How does a small protein grip a surface made mostly of loops, where prolines and aromatic rings lie among charged side chains and exposed backbone? It has to cover the greasy patches while offering a partner to each polar group it takes away from water. That is the problem posed by our target, a bacterial DUF523 domain-containing protein.

Here is the target: MEKILVSACLLGTPVRYDGRAKRVDDRLLARWRAEGRLVPFCPEVSGGLAVPRPPAEIVGSGPSRDGASVLDGTAKVVTGSGTDVTEAFVRGAHLALEAAQRAGARLAVLKEGSPSCASRRVYDGTFSGRSTPGQGVTTALLERAGIRVFNEDELESAAVYLTQLEGRSKS

And here is our starting minibinder, 78 residues long: QKKTWKEFFEYLEEKAKGYSEELQKLVRMLRYGFDDDGDDLDEEFDFEWYERYVKAMAEYYSKENVDNVLKLIEKFRQ

Backbone model:
């Protein structure tokens, strides 16, 4: 049975920077939970960040300022209070990869908009609500390792991919 | 009489104008995420939870600024 790494806050765990959850009430997630597929994980908390904590954004001067740049050492993650939290984000990303690999997960459903978990867009480092195309630190690491990442608005696409993975495995 | 997050943040941002730029930045950071999720603003303000959240921010921001925000929150509650 294919496992799915999932952001803990999407399941109702109050681990967001502000101490809230962003529970997604979707029948696909409920089905996958009932099937025992879900591996909940919070890279930021696992990387050592407190709840609650100031919000953070990826900052850098290059044309690409996203999670891949953070992994490569050309960008950093900074809180709204000015603290450099790059090491915690990178540590959390590696712990997420280890959790996914231990479970044999080949896909993840992660929270969009997070500097760790974003799959399509990241905030632009100005703390103004503006975003640009890009991935969070954890997403970039997982995808480098061949783990495909979807967000909470892409659950149908994740379901199609899951079916493709399991169709290949059946005889 | 129920008060909403929208009424609270409008109050807080207006009162913050009488304070330092550093405090005004703190208020913007405390609203962070509500702007992203806009629909939370019409819900009833949860004073007890939010007071605890703001108190925790003294670990990261100026204690003076956090204390001033806490005083504004208490005035809004009254």
């Amino acid at each position: 049975m294919e496992k799915i790494l999932v952001s803990a806050c999407l399941l109702g765990t109050p681990v967001r920077y502000d101490g809230r959850a962003k529970r997604v009430d979707d029948r696909l997630l409920a089905r996958w939970r009932a099937e025992g597929r879900l591996v909940p994980f919070c890279p930021e908390v696992s990387g050592g960040l407190a709840v609650p904590r100031p919000p953070a954004e990826i900052v850098g001067s290059g044309p690409s300022r996203d999670g891949a740049s953070v992994l490569d050492g050309t960008a950093k993650v900074v809180t709204g209070s000015g603290t450099d939290v790059t090491e915690a984000f990178v540590r959390g990303a590696h712990l997420a990869l280890e959790a996914a690999q231990r479970a044999g997960a080949r896909l993840a459903v992660l929270k969009e908009g997070s500097p760790s978990c974003a799959s399509r867009r990241v905030y632009d480092g100005t703390f103004s609500g503006r975003s640009t195309p890009g991935q969070g630190v954890t997403t970039a690491l997982l995808e480098r390792a061949g783990i495909r990442v979807f967000n909470e608005d892409e659950l149908e696409s994740a379901a199609v991919y899951l079916t493709q993975l399991e169709g290949r495995s059946k005889s | 009489q129920k008060k909403t997050w929208k009424e609270f943040f409008e109050y807080l941002e207006e009162k913050a104008k009488g304070y330092s730029e550093e405090l005004q930045k703190l208020v913007r950071m405390l609203r962070y995420g509500f702007d992203d999720d806009g629909d939370d603003l019409d819900e009833e303000f949860d004073f007890e939870w939010y007071e605890r959240y703001v108190k925790a921010m003294a670990e990261y921001y100026s204690k003076e600024n956090v204390d001033n925000v806490l005083k504004l929150i208490e005035k809004f509650r009254q």

Plausible as they may look, all the structures and binding effects here are computed, and none is measured.

At the outset, the binder's second helix rests on the target's Tyr17, Tyr123 and Phe127, and its third follows the target from Pro52 to Pro54. Between them, binder Asp40 pairs with target Arg20 and Lys22. We compare each mutant with the parent sequence, meaning the best design so far.

## Mutant 1

Within the binder, R52W+Y60W decreases predicted affinity for the target. In the parent, Arg52 has no steady contact, while Tyr60 lies against target Arg53 and Pro54. The mutant has no reliable binding pose, so we cannot say which bulky ring is responsible.

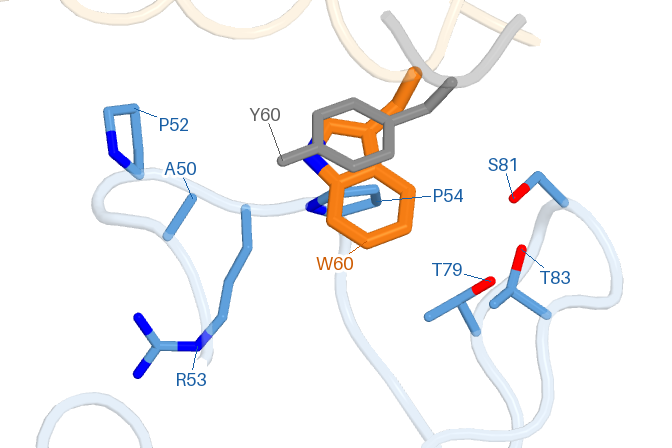
Y60W near target Arg53 and Pro54, with the old side chain gray, the new one orange and the target's residues blue. Dashes in these pictures mark polar contacts in a single prediction; a bond that most other predictions lack is treated as absent in the text.

## Mutant 2

G33A+D36R+Y60W outperforms the parent by a wide predicted margin. Binder Ala33 keeps the backbone hydrogen bond to target Tyr17 and adds contact with Pro55. Asp36 hydrogen-bonded to target Tyr123; Arg36 still lies against that ring, but forms a salt bridge with Glu57 and a hydrogen bond to the Ala56 backbone. Trp60 extends the old tyrosine's footprint to target Thr79, Thr83 and Val85.

The pose shifts too: binder Tyr32 leaves target Tyr17 and gains Ser128 and Gly129, and binder Asp40 loses its bridge to Arg20. Better charge pairing and broader packing probably help, though we cannot divide the credit. All three substitutions enter the parent sequence.

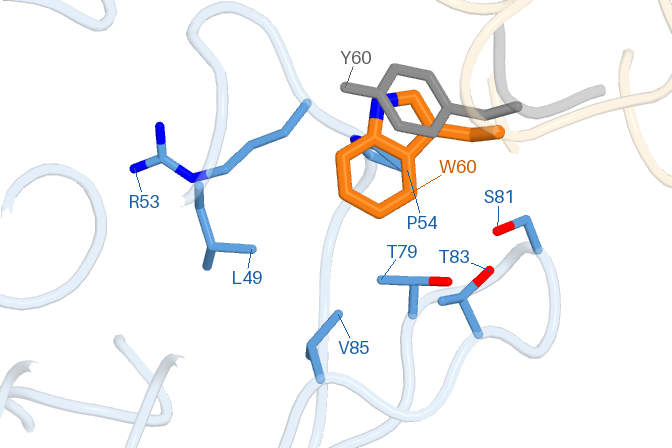
Y60W beside target Pro54, Thr79, Thr83 and Val85.

## Mutant 3

The F34A+Y61F mutant is predicted to engage the target far less strongly than its parent. Binder position 34 has no steady contact either way, and Phe61 touches target Ser81 as the tyrosine did. Elsewhere, binder Tyr32 loses its hydrogen bond to the target's Gly129 backbone, although binder Asp39 escapes a like-charge encounter with target Asp18. The local contacts do not explain so large a drop.

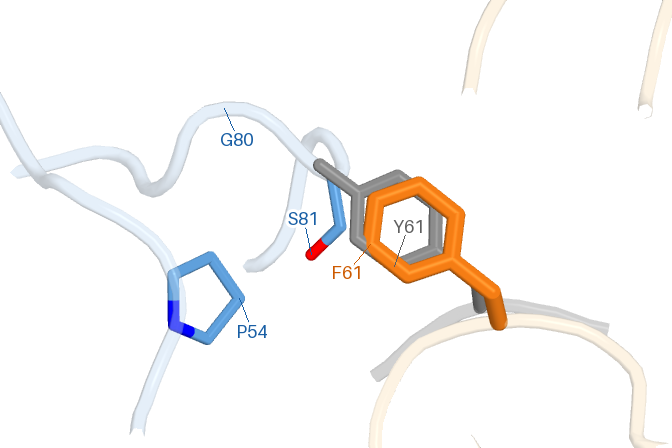
Y61F near target Pro54, Gly80 and Ser81.

## Mutant 4

Were the binder to take on Y32I+R36Q, we would expect a large loss of binding. The parent's Tyr32 covers target Phe127 through Gly129 and hydrogen-bonds to Glu57 and the Gly129 backbone, while Arg36 supplies Glu57's countercharge. Isoleucine lacks the ring and hydroxyl, and glutamine lacks the charge, which may be why no convincing pose emerges.

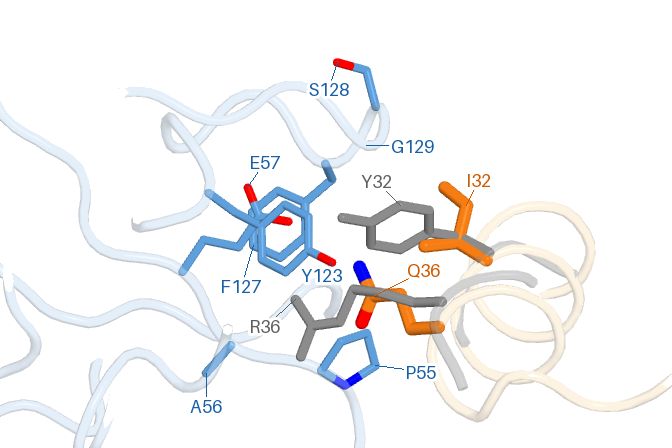
Y32I+R36Q laid onto the parent's pose, near target Glu57, Tyr123 and Phe127.

## Mutant 5

The bottom line on A33G+R36P+D37F is much poorer predicted binding. We give up the binder's methyl against target Pro55, its salt bridge to Glu57, and the aspartate that hydrogen-bonds to Tyr17. Glycine and proline also tend to destabilize helices. With no dependable pose, all of these remain suspects.

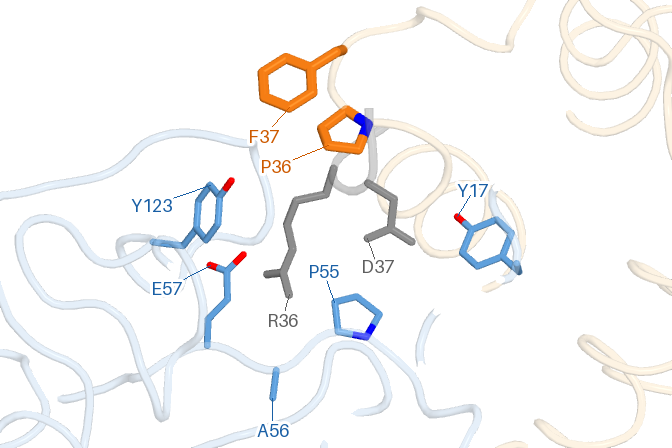
R36P+D37F laid onto the parent's pose, near target Tyr17, Glu57 and Tyr123.

## Mutant 6

Against the parent, Y61F loses on predicted affinity. Binder Phe61 retains target Ser81 and even adds Pro54, so the contacts leave this result unexplained. Only a hydroxyl has gone; perhaps it suits this loop position by facing water.

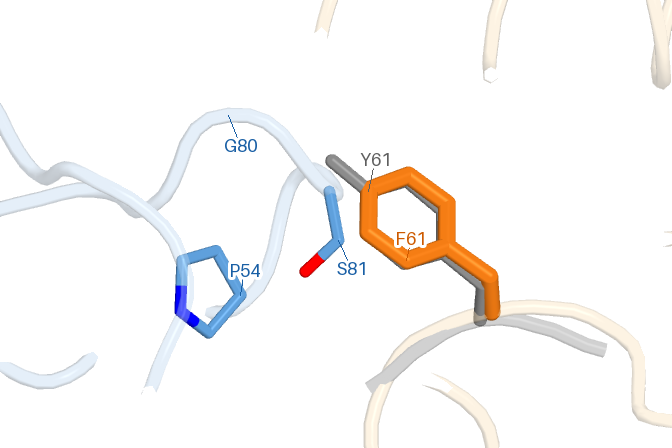
Y61F alongside target Pro54 and Ser81.

## Mutant 7

R36M+D39M+E59Q lowers the binder's computed affinity. Met39 trades the aspartate's repulsion with target Asp18 for contact with Arg20, and Gln59 merely grazes target Ala50, where the glutamate had no steady partner. Met36 keeps target Tyr123 but cannot make arginine's polar links to Glu57 and Ala56. Binder Ala33 and Asp37 also each lose a contact with target Tyr17. The polar losses plausibly outweigh the relief.

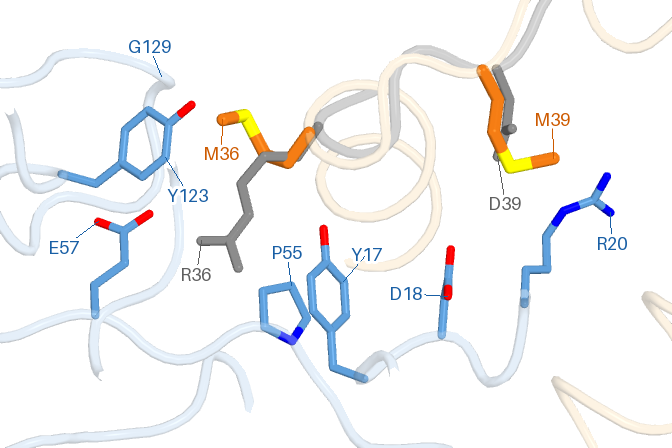
R36M+D39M with target Asp18, Arg20, Glu57 and Tyr123.

## Mutant 8

D37E+W49H outperforms the parent in predicted binding. Binder Glu37, one carbon longer than aspartate, gives up the hydrogen bond to target Tyr17 but stays against its ring, reaches Arg16 and makes a backbone hydrogen bond with Lys22. His49 settles on target Asp18 and Arg20, where tryptophan had no steady contact in the parent.

Binder Asp39 also gains a salt bridge to target Arg16, while binder Met29 and Tyr53 pick up Pro55 and Tyr17, respectively. A longer acid and a smaller, polar ring seem to suit this charged loop, and we carry both forward.

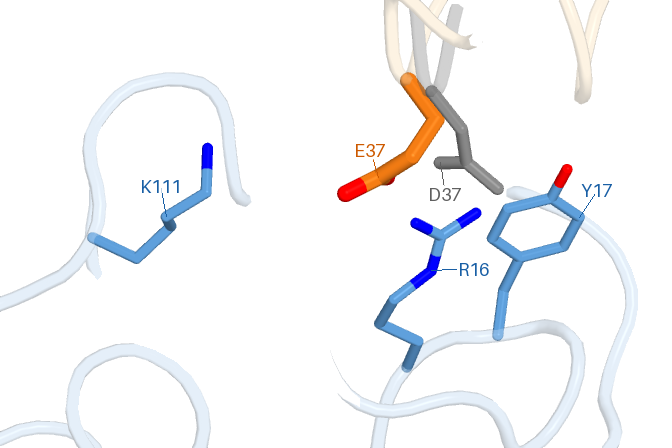
D37E with target Arg16, Tyr17 and Lys111.

## Mutant 9

The W5Y+F34A mutant is predicted to engage the target more strongly than its parent. Before and after, binder position 5 only brushes target Arg20, and position 34 only brushes Tyr17. The changes appear elsewhere: binder Asp39 gains a hydrogen bond to target Tyr17, and binder Glu43 a salt bridge to Arg20. The binder's Met29, Ala33 and Glu37 each lose a contact.

Smaller side chains may let the acidic loop settle differently, so any benefit looks indirect. Both substitutions stay, and we learn that F34A, also in mutant 3, is not always a liability.

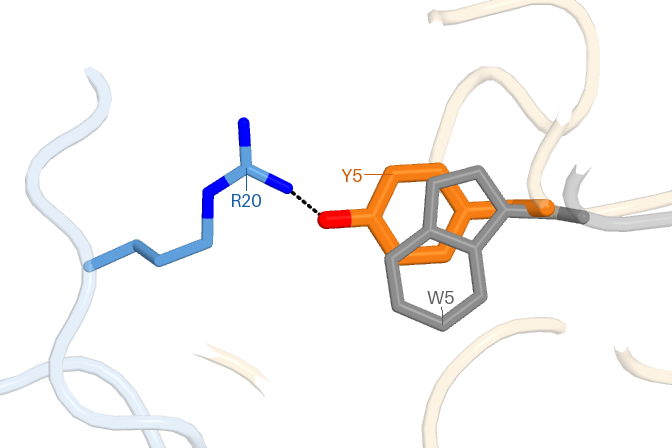
W5Y near target Arg20.

## Mutant 10

Were the binder to take on R52W alone, the predicted result would be a loss of binding. Unlike arginine, the tryptophan reaches target Gly19, Val51 and Pro52, and the second helix makes some new contacts. But binder Asp39 loses its links to target Arg16 and Tyr17, and binder Arg36 leaves Pro55. The added packing apparently fails to pay for that disturbance.

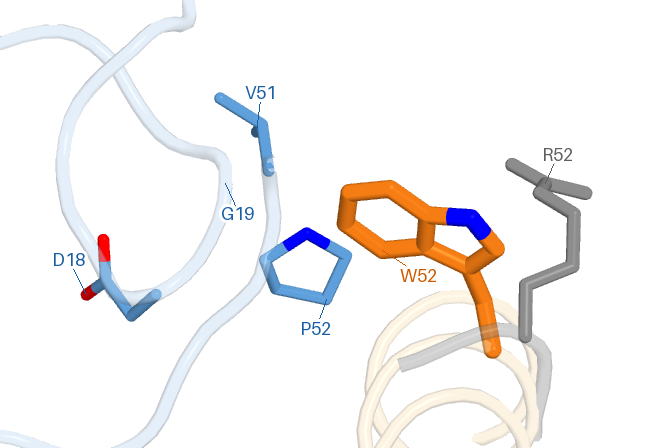
R52W beside target Gly19, Val51 and Pro52.

## Mutant 11

For M29F+R36I, the verdict is much poorer predicted binding. The binder's flexible Met29, which fits against target Gly80 and Phe127, becomes a rigid ring, and isoleucine cannot reproduce Arg36's bonds to target Ala56 and Glu57. No trustworthy pose remains, so either could be at fault.

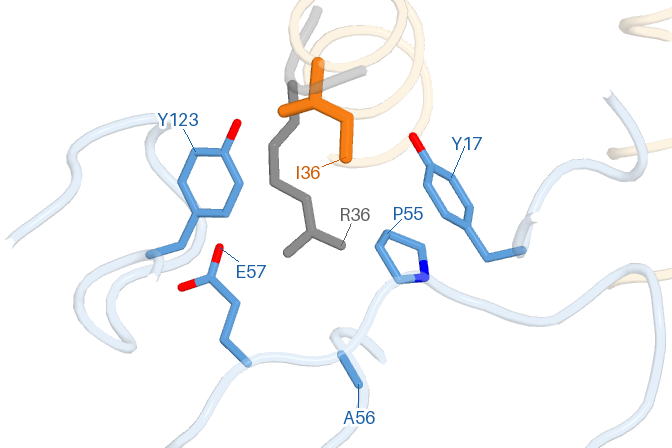
R36I near target Pro55, Ala56, Glu57 and Tyr123.

## Mutant 12

Against the parent, Y53F+A58V loses heavily on predicted affinity. Binder Phe53 touches the same target residues as tyrosine, namely Tyr17, Asp18 and Pro52, and position 58 still has no steady partner. Two contacts even appear elsewhere, so the contacts offer no explanation. The missing hydroxyl or valine's poor fit to a helix might matter.

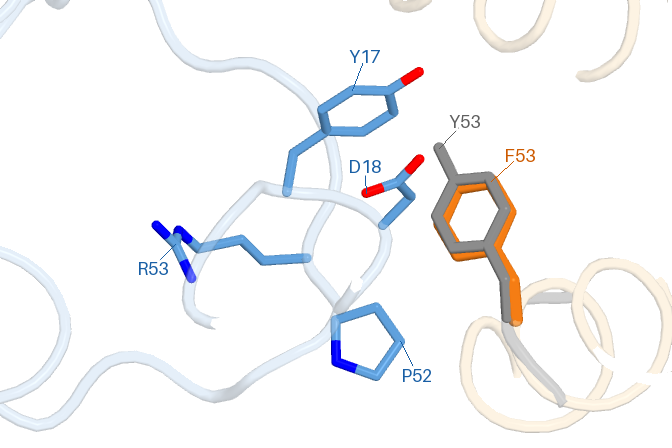
Y53F with target Tyr17, Asp18 and Pro52.

## Mutant 13

E37Y+A56I+W60L sharply decreases the binder's predicted affinity. Tyrosine removes the charge that now pairs Glu37 with target Lys111. Isoleucine adds bulk where alanine meets target Pro52, and leucine is probably too small to span target Pro54, Thr79, Thr83 and Val85. The mutant finds no credible pose, leaving these explanations entangled.

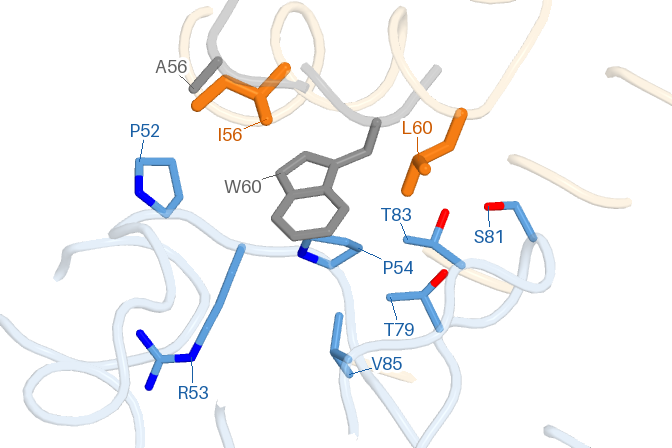
A56I+W60L near target Pro52, Pro54, Thr79 and Val85.

## Mutant 14

R28Y outperforms the parent in computed affinity. Binder Arg28 had no steady contact, whereas tyrosine hydrogen-bonds to the backbone of target Phe127. Binder Glu37 also gains a salt bridge to target Arg16. This time the gain belongs to one substitution, probably because a rigid ring presents its hydroxyl to exposed backbone. Tyr28 joins the parent sequence.

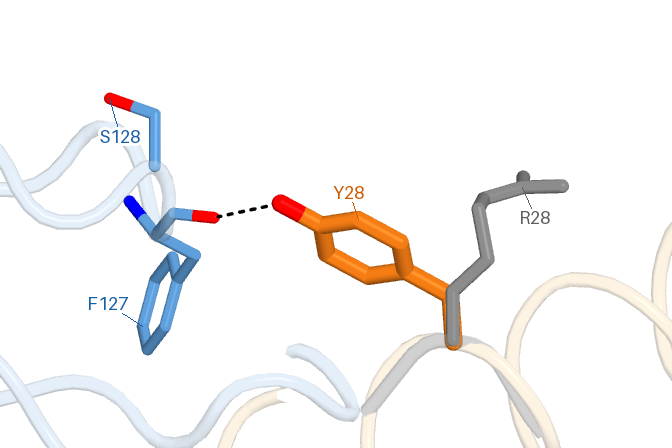
R28Y beside target Phe127 and Ser128.

## Mutant 15

The R36W mutant is predicted to engage the target far less strongly than its parent. Tryptophan keeps target Pro55 and Tyr123 and adds Pro115, and its neighbors in the binder gain contacts too. Gone are the salt bridge to target Glu57 and the hydrogen bond to the Ala56 backbone. Every replacement of Arg36 has fared worse, and this isolated one suggests that packing cannot stand in for those polar bonds.

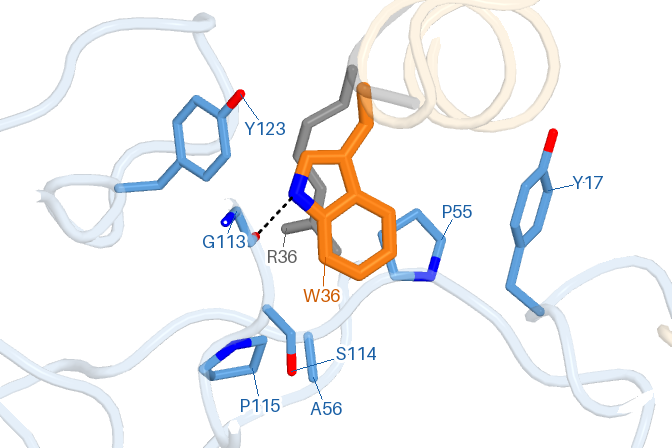
R36W among target Pro55, Pro115 and Tyr123.

## Mutant 16

With H49Y+M57I, the binder would be expected to suffer a large loss of binding. Tyr49 preserves histidine's hydrogen bond to the target's Asp18 backbone and its contact with Arg20, but packs against Gly19 instead of Asp18. Branched Ile57 keeps target Pro52 and Arg53 yet misses Pro54, which methionine reached. Binder Glu37 also loses target Arg16, while binder Met29 and Ala34 each gain a contact. Poorer fit at either position could contribute.

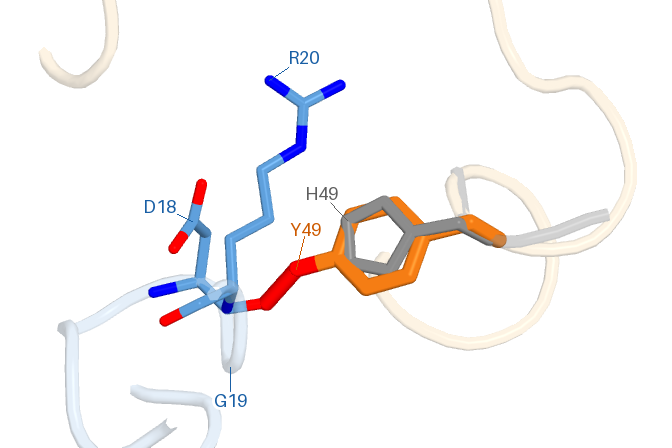
H49Y with target Asp18, Gly19 and Arg20.

## What this target asks of a binder

Our best design is mutant 14, which carries W5Y+R28Y+G33A+F34A+D36R+D37E+W49H+Y60W. It has a confidently modelled interface and far better predicted binding than the start.

Its sequence is: QKKTYKEFFEYLEEKAKGYSEELQKLVYMLRYAADREGDDLDEEFDFEHYERYVKAMAEWYSKENVDNVLKLIEKFRQ

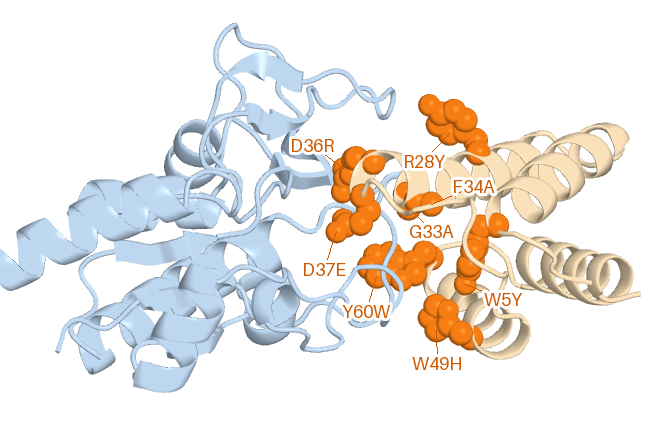
The final complex, with the target pale blue, the binder pale orange and the side chains that differ from the start as orange spheres.

On the binder's second helix, the predictions favor arginine at 36, lying against target Pro55 and Tyr123 while bonding to Glu57 and the Ala56 backbone. They favor tyrosines at 28 and 32 for the exposed backbone of target Phe127 and Gly129. Flexible Met29 and small Ala33 complete the packing.

Facing the target's Arg16, Arg20 and Lys111, the favored design offers acids at 37, 39 and 43, with histidine at 49 meeting the Asp18 backbone. Along the target's proline-rich stretch it offers Tyr53, small Ala56, unbranched Met57 and broad Trp60, with Tyr61 beside Ser81. Most of these preferences rest on combined substitutions or contacts alone, so the single changes at 28, 36, 52 and 61 are our firmest evidence.

The predictions argue against replacing the binder's Arg36, putting tryptophan at 52, or removing the hydroxyl at 61 and possibly 53. Above all, they discourage adding hydrophobic contact at the expense of salt bridges and hydrogen bonds.